# Fitting a nanobody to the helices of a DUF5082 protein

A helical surface offers a binder no obvious pocket. When it mixes greasy side chains with charged and polar ones, the binder has to cover the first kind while leaving the second with partners or with water. That is the problem posed by this DUF5082 domain-containing protein from Rossellomorea marisflavi.

Target sequence: MERELKRSKYLAEAAALTNNLENVREALIEFEDSAGLFRHTNQTYSSEWSGKTRQAYDSLVEELNQTEQIVYDVHRELMAEINSEIDRLFEKVRELK

Starting nanobody: QVQLQESGGGLVQPGGSLRLSCAASGRTDSIFVASWFRQAPGKEREFVAVAFFVEGVTFYADSVQGRFTVSRDDAKNTVYLQMNSLKPEDTAVYYCAIQQLTPSGGRQTYWGQGTQVTVSS

Backbone model:
């Protein structure tokens, strides 16, 4: 009886983490779509414009590019951690026989 | 490498039934975990079901419990979602995902592209 409760608990946690993994994956896809649209728009205007306002714009674009990389890295790390936790839960289920 | 193809979506009247398929190609290993999600227009993607085939248990969202059933056919390397007593609220794009073990004992997840289900009179 106690083993059946623990097995059910671990599998329910794995189900919840499977849902979380999809949510993180979808969030990254939506972020990539937005970042791609911004890069396209920036390329369209970059040669037609100069001066101090352009220099401020270029600095912001560089900051956004660096932020984009951090966002990718954090999502990839989070997804890896979720997968590792699911693996650990399955190991616990197998140990309960 | 695994490729997923979802099929079986379409237009159905309320109270009707549909059977979605998620066929995996490229590998012959058994599918040990399968998940279904759905996304209605203007809404966030929502959990529908997850089946742990080795453990013999499936978890369903409350909104579909008792109406939807997940199964698999190992010979065809295909996962199914049987949807009965369909309601207009079930209208969405349905997505599948599967997990297979790698030769090194790890786990690899593969995602489908979605199939449209529309429940309307």
């Amino acid at each position: 009886m106690e083993r059946e409760l623990k097995r059910s608990k671990y599998l329910a946690e794995a189900a919840a983490l499977t849902n979380n993994l999809e949510n993180v994956r979808e969030a990254l896809i939506e972020f990539e779509d937005s970042a791609g649209l911004f890069r396209h728009t920036n390329q369209t205007y970059s040669s037609e414009w100069s001066g101090k306002t352009r220099q401020a714009y270029d600095s912001l674009v560089e900051e956004l590019n660096q932020t984009e990389q951090i966002v990718y890295d954090v999502h990839r790390e989070l997804m890896a951690e979720i997968n590792s936790e699911i693996d650990r839960l399955f190991e616990k289920v197998r140990e309960l026989k | 490498q695994v490729q997923l193809q979802e099929s079986g979506g379409g237009l159905v009247q309320p109270g009707g039934s549909l059977r979605l398929s998620c066929a995996a190609s490229g590998r012959t290993d058994s599918i040990f975990v399968a998940s279904w999600f759905r996304q209605a227009p203007g809404k966030e993607r929502e959990f529908v079901a997850v089946a742990f085939f080795v453990e013999g248990v499936t978890f369903y969202a409350d909104s579909v419990q008792g109406r939807f059933t997940v199964s698999r056919d190992d010979a065809k390397n295909t996962v199914y979602l049987q949807m009965n007593s369909l309601k207009p609220e079930d209208t969405a794009v349905y997505y599948c995902a599967i997990q297979q073990l790698t030769p090194s004992g790890g786990r690899q997840t593969y995602w489908g592209q979605g199939t449209q289900v529309t429940v309307s009179s």

Every structure and every effect on binding described here is computed, not measured. Numbering runs sequentially along each chain, without an antibody scheme. Each design is made from the best so far, the incumbent, and compared with it. The first incumbent is the starting nanobody, which has no reliable placement on the target.

## S35T + V50A + Q99L

What comes of one swap in each of the three CDR loops? Predicted binding is weaker. The nanobody gains a methyl group at 35, loses bulk at 50 and trades an amide for a hydrocarbon at 99. Neither version docks convincingly, so contacts cannot explain the decline.

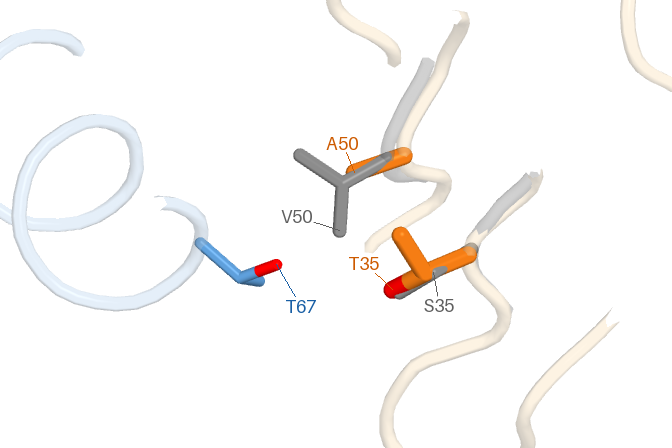
V50A and S35T near target Thr67, with the old binder laid onto the new pose; in close-ups, old side chains are gray, new ones orange and target residues blue. Each close-up shows one of several predicted models, with close polar atoms joined by dashes; the text goes by what most predictions agree on, which may be fewer bonds.

## T109D

Does a negative charge in CDR3 help? This design underperforms in silico. Its position on the target is as uncertain as before, leaving no dependable contacts to interpret, and the starting nanobody stays.

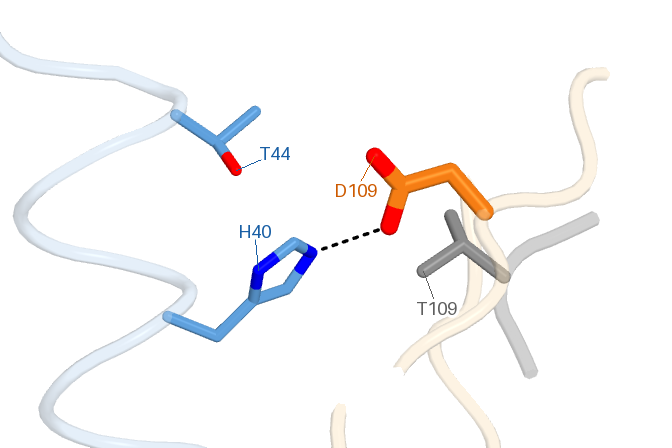
T109D near target His40 and Thr44, with the old binder laid onto the new pose.

## F52L + T109D

And if that aspartate comes with a leucine in CDR2? The pair is predicted to bind more tightly and becomes the incumbent. A credible complex emerges, with binder Leu52 against the target's hydrophobic Leu11, Phe90 and Val93, while binder Asp109 only grazes target Leu21 and Asn83. Since T109D alone was a setback, F52L makes the difference here. Leucine may fit this patch where a rigid aromatic ring cannot.

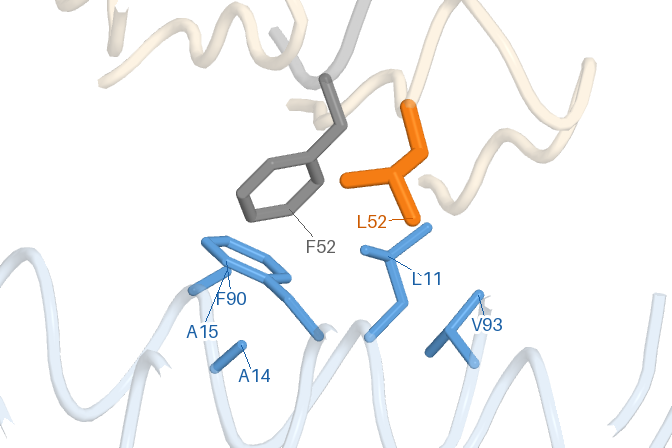
F52L with target Leu11, Ala14, Ala15, Phe90 and Val93.

## V57G

Can CDR2 do without the side chain at 57? The glycine design is predicted to bind more weakly, and its placement becomes uncertain. Binder Val57 rests against target Arg7 in the incumbent. Glycine probably gives up that contact and loosens the loop as well.

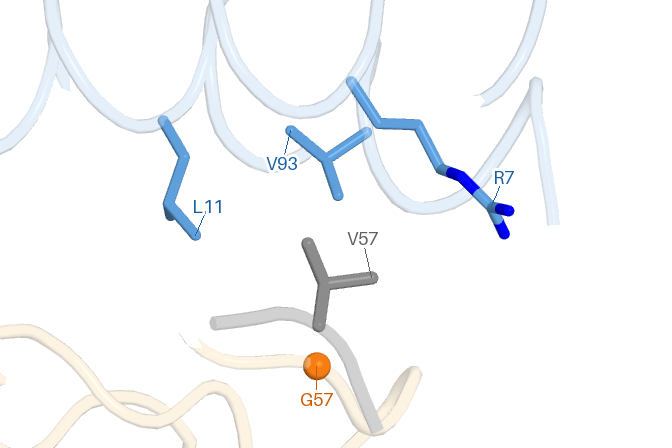
V57G laid onto the incumbent's pose, near target Arg7, Leu11 and Val93.

## L52V

Would a smaller hydrophobe serve at 52? Predicted binding is far weaker, with no well-defined complex. Valine is one carbon shorter than leucine and branches next to the backbone, so it may fall short of target Leu11, Phe90 and Val93. Greasiness alone is evidently not enough.

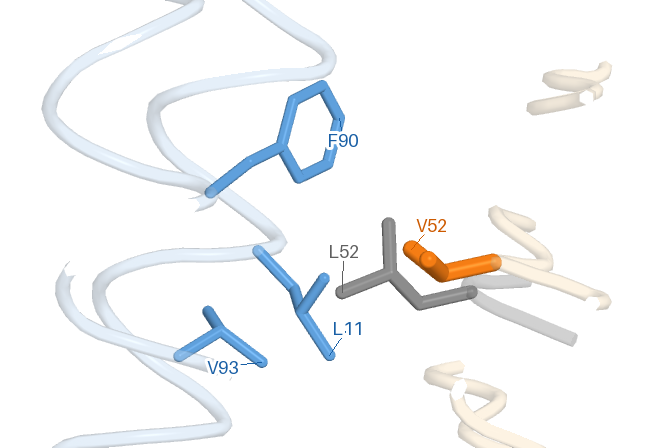
L52V with target Leu11, Phe90 and Val93.

## R107V

What happens when a CDR3 arginine becomes valine? The design underperforms badly in silico and has no settled position. In the incumbent, binder Arg107 hydrogen-bonds to target Asn83, including its backbone, forms a salt bridge with Asp87 and lies along Ile86. Valine keeps some hydrophobic character, but losing both reach and polar bonds is the likely cost.

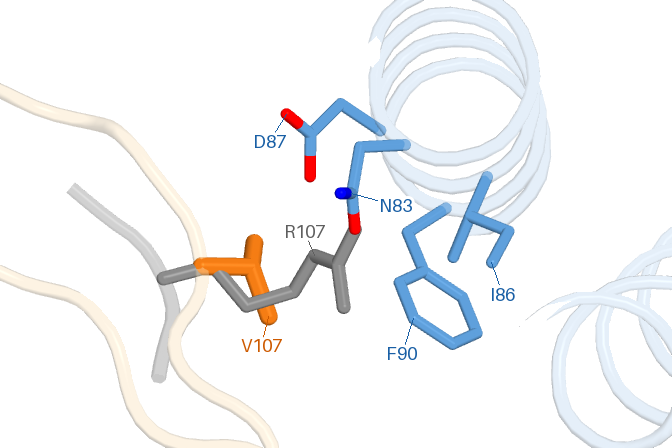
R107V laid onto the incumbent's pose, near target Asn83, Ile86, Asp87 and Phe90.

## V33L + E55Q + F59L

How do three fairly conservative swaps in CDR1 and CDR2 fare? Together they are predicted to bind much more weakly, and the docking becomes unreliable. All three alter contact residues: binder Val33 meets target Phe90, Glu55 lies against target Arg94, and Phe59 covers target Ser8, Leu11 and Ala12. Added bulk, a lost charge or a lost ring could each be responsible.

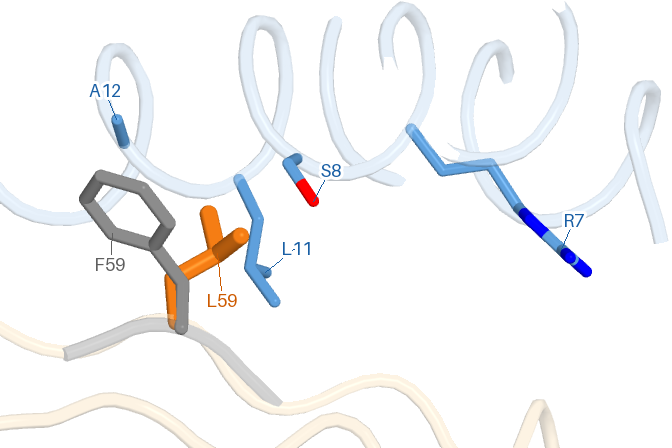
F59L laid onto the incumbent's pose, near target Arg7, Ser8, Leu11 and Ala12.

## R107E + D109L

Suppose CDR3 reverses its charge at 107 and turns hydrophobic at 109? Predicted binding is much weaker, and no trustworthy arrangement remains. In the incumbent's geometry, glutamate would face target Asp87 with a like charge, replacing a salt bridge with repulsion. That is a plausible cause, though the leucine, which replaces an aspartate at the edge of the interface, may contribute.

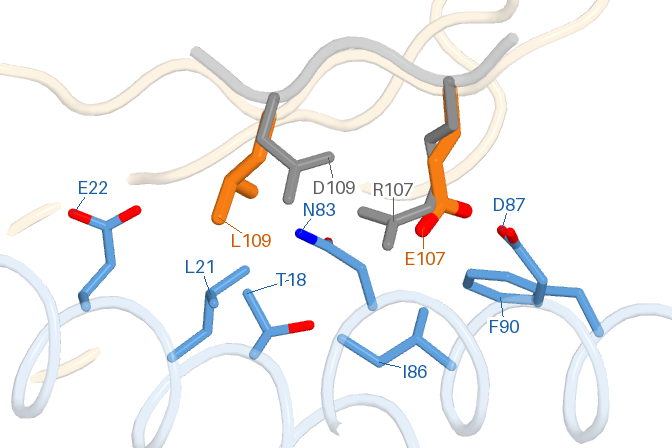
R107E and D109L with target Thr18, Leu21, Glu22, Asn83, Ile86, Asp87 and Phe90.

## E55D + G56D + Q99S

What about adjacent aspartates in CDR2 and a serine in CDR3? This design outperforms the incumbent by a wide margin in silico, and all three swaps are kept. Where binder Glu55 lay against target Arg94, the shorter Asp55 forms a salt bridge with target Lys97. Asp56 has no lasting contact, and Ser99 gives up glutamine's contact with target Phe90.

The rest shifts too. Binder Phe37 moves from target Thr18 to Ala15, Leu52 leaves target Phe90, and Phe59 leaves target Leu11. The new charge pair is an appealing explanation, but no swap is tested alone.

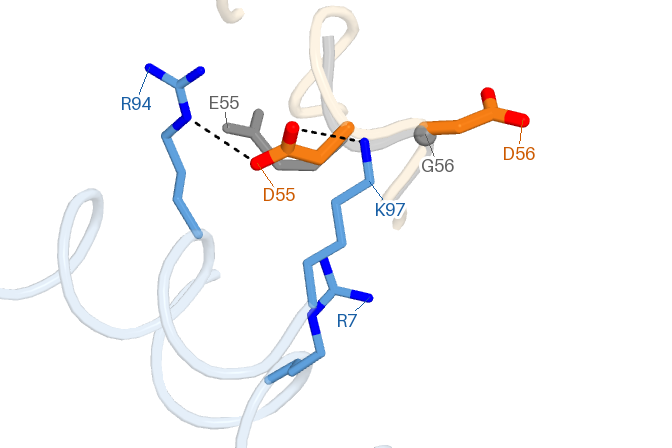
E55D and G56D with target Arg7, Arg94 and Lys97.

## V50P + V54I + V57D

How does CDR2 respond to replacing three valines? Predicted binding is far weaker, without a convincing complex. Binder Val50 sits against target Leu11 and Ala15, Val54 just brushes target Lys97, and Val57 now touches target Arg7, Leu11 and Val93. Proline may distort the strand, and aspartate brings charge to a partly greasy spot, but the effects cannot be separated.

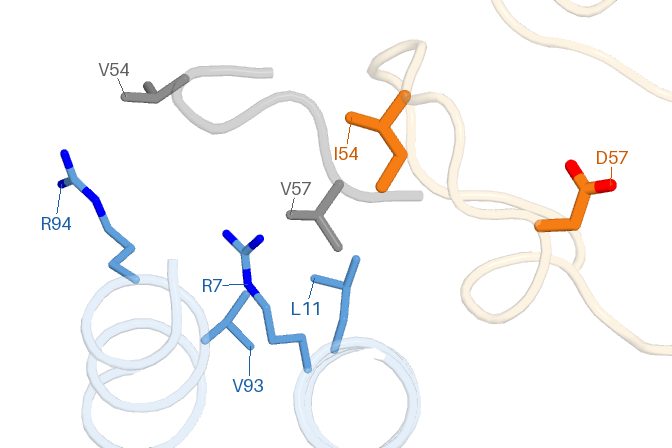
V57D and V54I laid onto the incumbent's pose, near target Arg7, Leu11, Val93 and Arg94.

## L52Y

Is there room for tyrosine at 52? The design is predicted to bind far more weakly and no longer docks reliably. Binder Leu52 nestles against target Leu11 and Val93, where a ring and hydroxyl may be hard to accommodate. With phenylalanine and valine also behind leucine in their comparisons, this position seems to select for both size and shape.

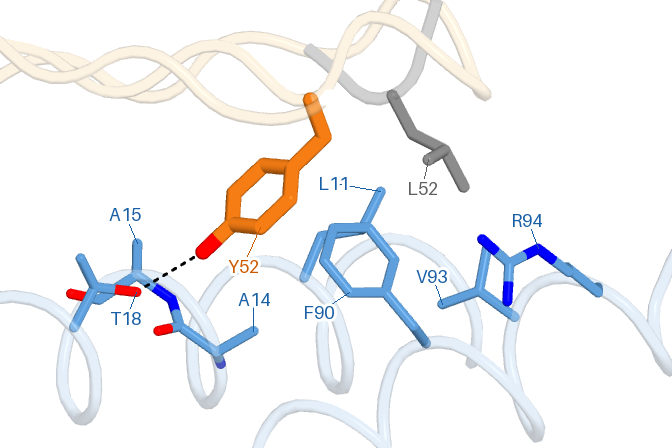
L52Y with target Leu11, Ala14, Ala15, Thr18, Phe90, Val93 and Arg94.

## V50I + V57F + D109Y

What do larger side chains in CDR2 and CDR3 bring? They underperform heavily in silico, although the complex remains defined. Binder Ile50 meets target Phe90 instead of Leu11 and Ala15. Phe57 keeps target Arg7 and Val93 but exchanges Leu11 for Lys97, and Tyr109 rests on target Thr18, Leu21 and Ile86.

Elsewhere, binder Arg45 gains a hydrogen bond to the backbone of target Asn19, while Arg107 loses its bond to the backbone of target Asn83. The combined bulk seems to shift the nanobody, and the new contacts apparently fail to repay those lost.

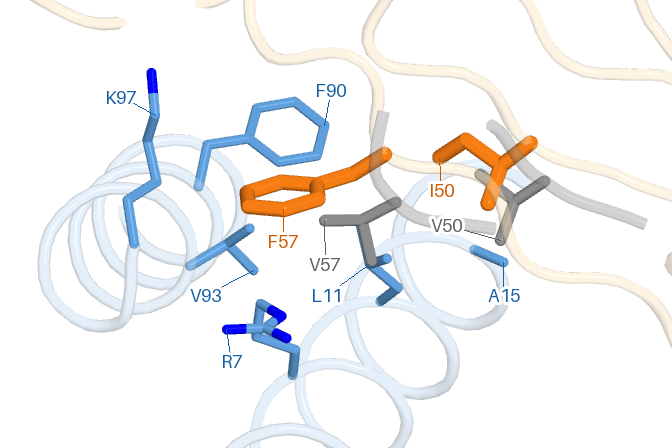
V57F and V50I with target Arg7, Leu11, Ala15, Phe90, Val93 and Lys97.

## V50D + D55V

Can a valine and an aspartate in CDR2 trade places? Predicted binding is much weaker, and the placement is doubtful. Aspartate at 50 would put a charge against target Leu11 and Ala15, while valine at 55 cannot make the salt bridge to target Lys97. The composition is unchanged, but either mismatch could account for the result.

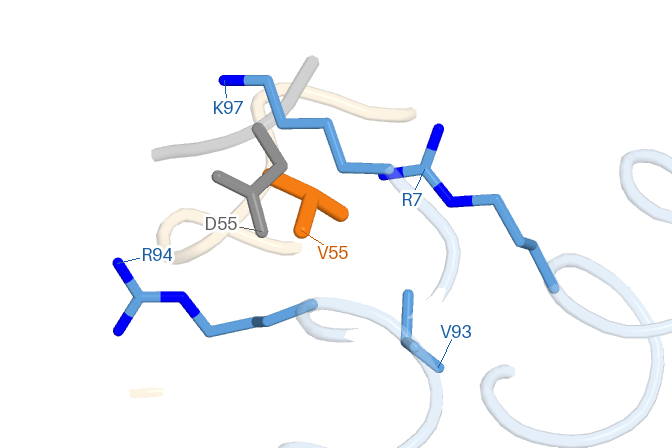
D55V laid onto the incumbent's pose, near target Arg7, Val93, Arg94 and Lys97.

## V50T + R107W

How about threonine in CDR2 with tryptophan in CDR3? The pair is predicted to bind much more weakly, with no dependable docking. Threonine keeps valine's shape but brings a hydroxyl toward target Leu11 and Ala15. Tryptophan might cover target Ile86 and Phe90, as binder Arg107 now does, but has no charge for Asp87. Both swaps are suspects.

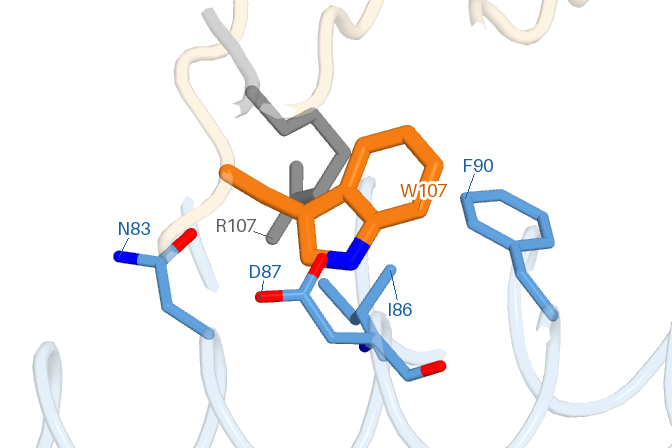
R107W laid onto the incumbent's pose, near target Asn83, Ile86, Asp87 and Phe90.

## S35R + T58L + D109G

What follows from arginine in CDR1, leucine in CDR2 and glycine in CDR3? The design falls far behind in silico, and its position is unresolved. The original binder residues make only glancing contacts: Ser35 with target Ala15, Thr58 with target Ser8 and Leu11, and Asp109 with target Thr18 and Leu21. Arginine may crowd the interface, but this combination cannot tell us which swap matters.

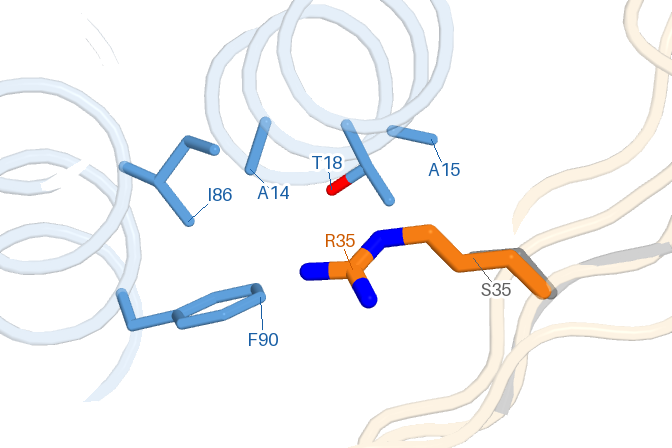
S35R laid onto the incumbent's pose, near target Ala14, Ala15, Thr18, Ile86 and Phe90.

## R107F

Can an aromatic ring, as the only swap, stand in for Arg107? Predicted binding is far weaker, and the complex becomes uncertain. Phenylalanine could suit target Ile86 and Phe90, but offers Asn83 no hydrogen bond and Asp87 no countercharge. Every replacement tried here lacks arginine's positive, hydrogen-bonding tip, which suggests that the tip is what matters.

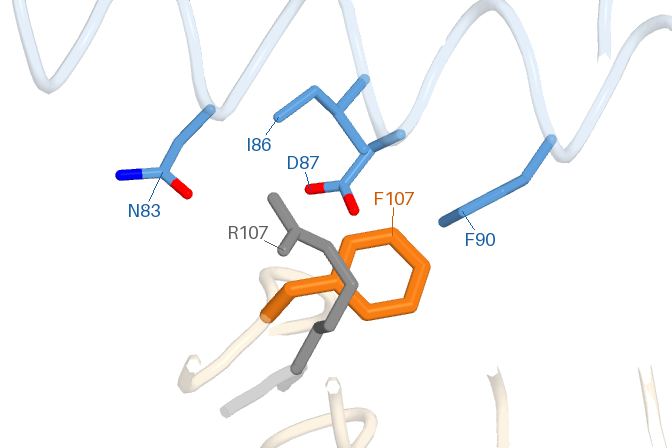
R107F laid onto the incumbent's pose, near target Asn83, Ile86, Asp87 and Phe90.

## D109G

What does glycine at 109 do by itself? It is predicted to bind far more weakly, again with no clear placement. The light contacts of binder Asp109 with target Thr18 and Leu21 do not explain so large a loss. Perhaps glycine makes CDR3 too flexible to hold nearby Arg107 in position.

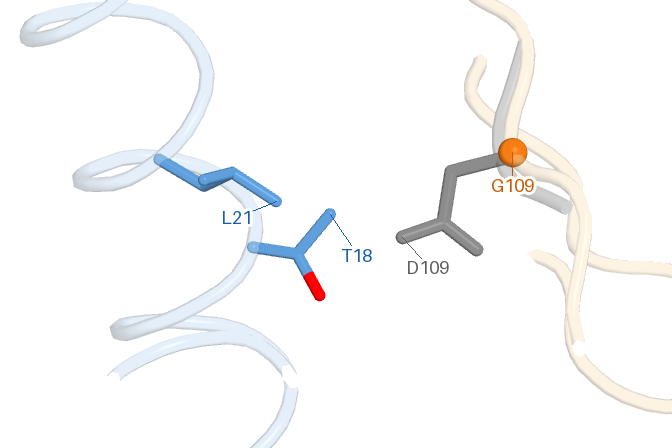
D109G laid onto the incumbent's pose, near target Thr18 and Leu21.

## Q108Y

And tyrosine in place of the CDR3 glutamine at 108? Predicted binding is stronger, and this design becomes the incumbent. Neither residue makes steady contact with the target, so the effect is probably indirect, perhaps through loop shape. Binder Val33 gains target Leu11, Asp55 gains target Arg7, and Ser99 gains target Phe90. Meanwhile binder Phe32 loses target Phe90, and Leu52 loses target Val93.

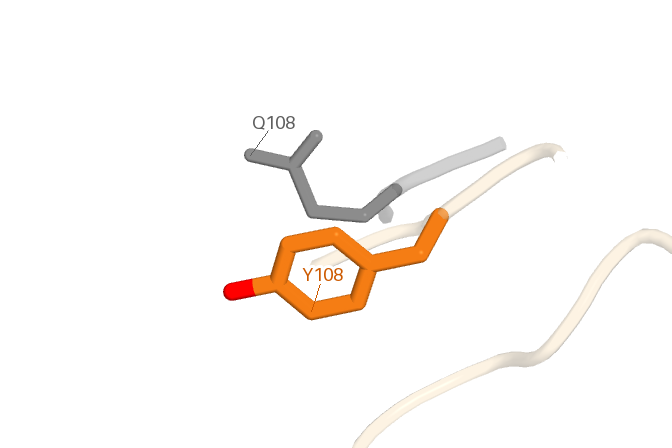
Q108Y, with no target residue close enough to be drawn.

## The resulting nanobody

The best design overall carries F52L + E55D + G56D + Q99S + Q108Y + T109D. It far outperforms the start in silico, although its modelled interface is only moderately certain.

Final sequence: QVQLQESGGGLVQPGGSLRLSCAASGRTDSIFVASWFRQAPGKEREFVAVALFVDDVTFYADSVQGRFTVSRDDAKNTVYLQMNSLKPEDTAVYYCAISQLTPSGGRYDYWGQGTQVTVSS

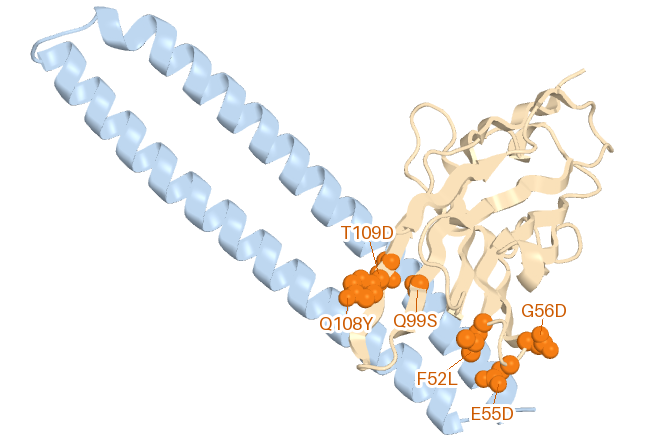
The whole final complex, with the target in pale blue, the binder in pale orange and side chains that differ from the start as orange spheres.

## What this target wants from a binder

The predictions favor a closely fitted hydrophobic center. Binder Val33, Val50, Leu52 and Val57 gather around target Leu11, with leucine preferred at 52. Binder Phe37, Phe47 and Val50 cover target Ala15, Phe59 lies on target Ser8 and Ala12, and Val33 and Ser99 meet target Phe90.

Around that center, they favor complementary charges. Binder Arg107 has the best support, bonding to target Asn83 and Asp87 while lying along Ile86 and Phe90. Binder Asp55 forms salt bridges with target Arg7 and Lys97. In the framework, Arg45 pairs with target Glu26 and hydrogen-bonds to Asn19 and Asn23, and Trp111 rests on target Thr18, Asn19 and Glu22, though neither binder residue is ever swapped. Tyrosine is favored at 108 despite making no steady contact.

The predictions argue against replacing Arg107, against valine or an aromatic ring at 52, and against glycine at 57 or 109. Less certainly, because those swaps come only in combinations, they discourage extra bulk or charge at 50 and 57 and removing the negative charge at 55.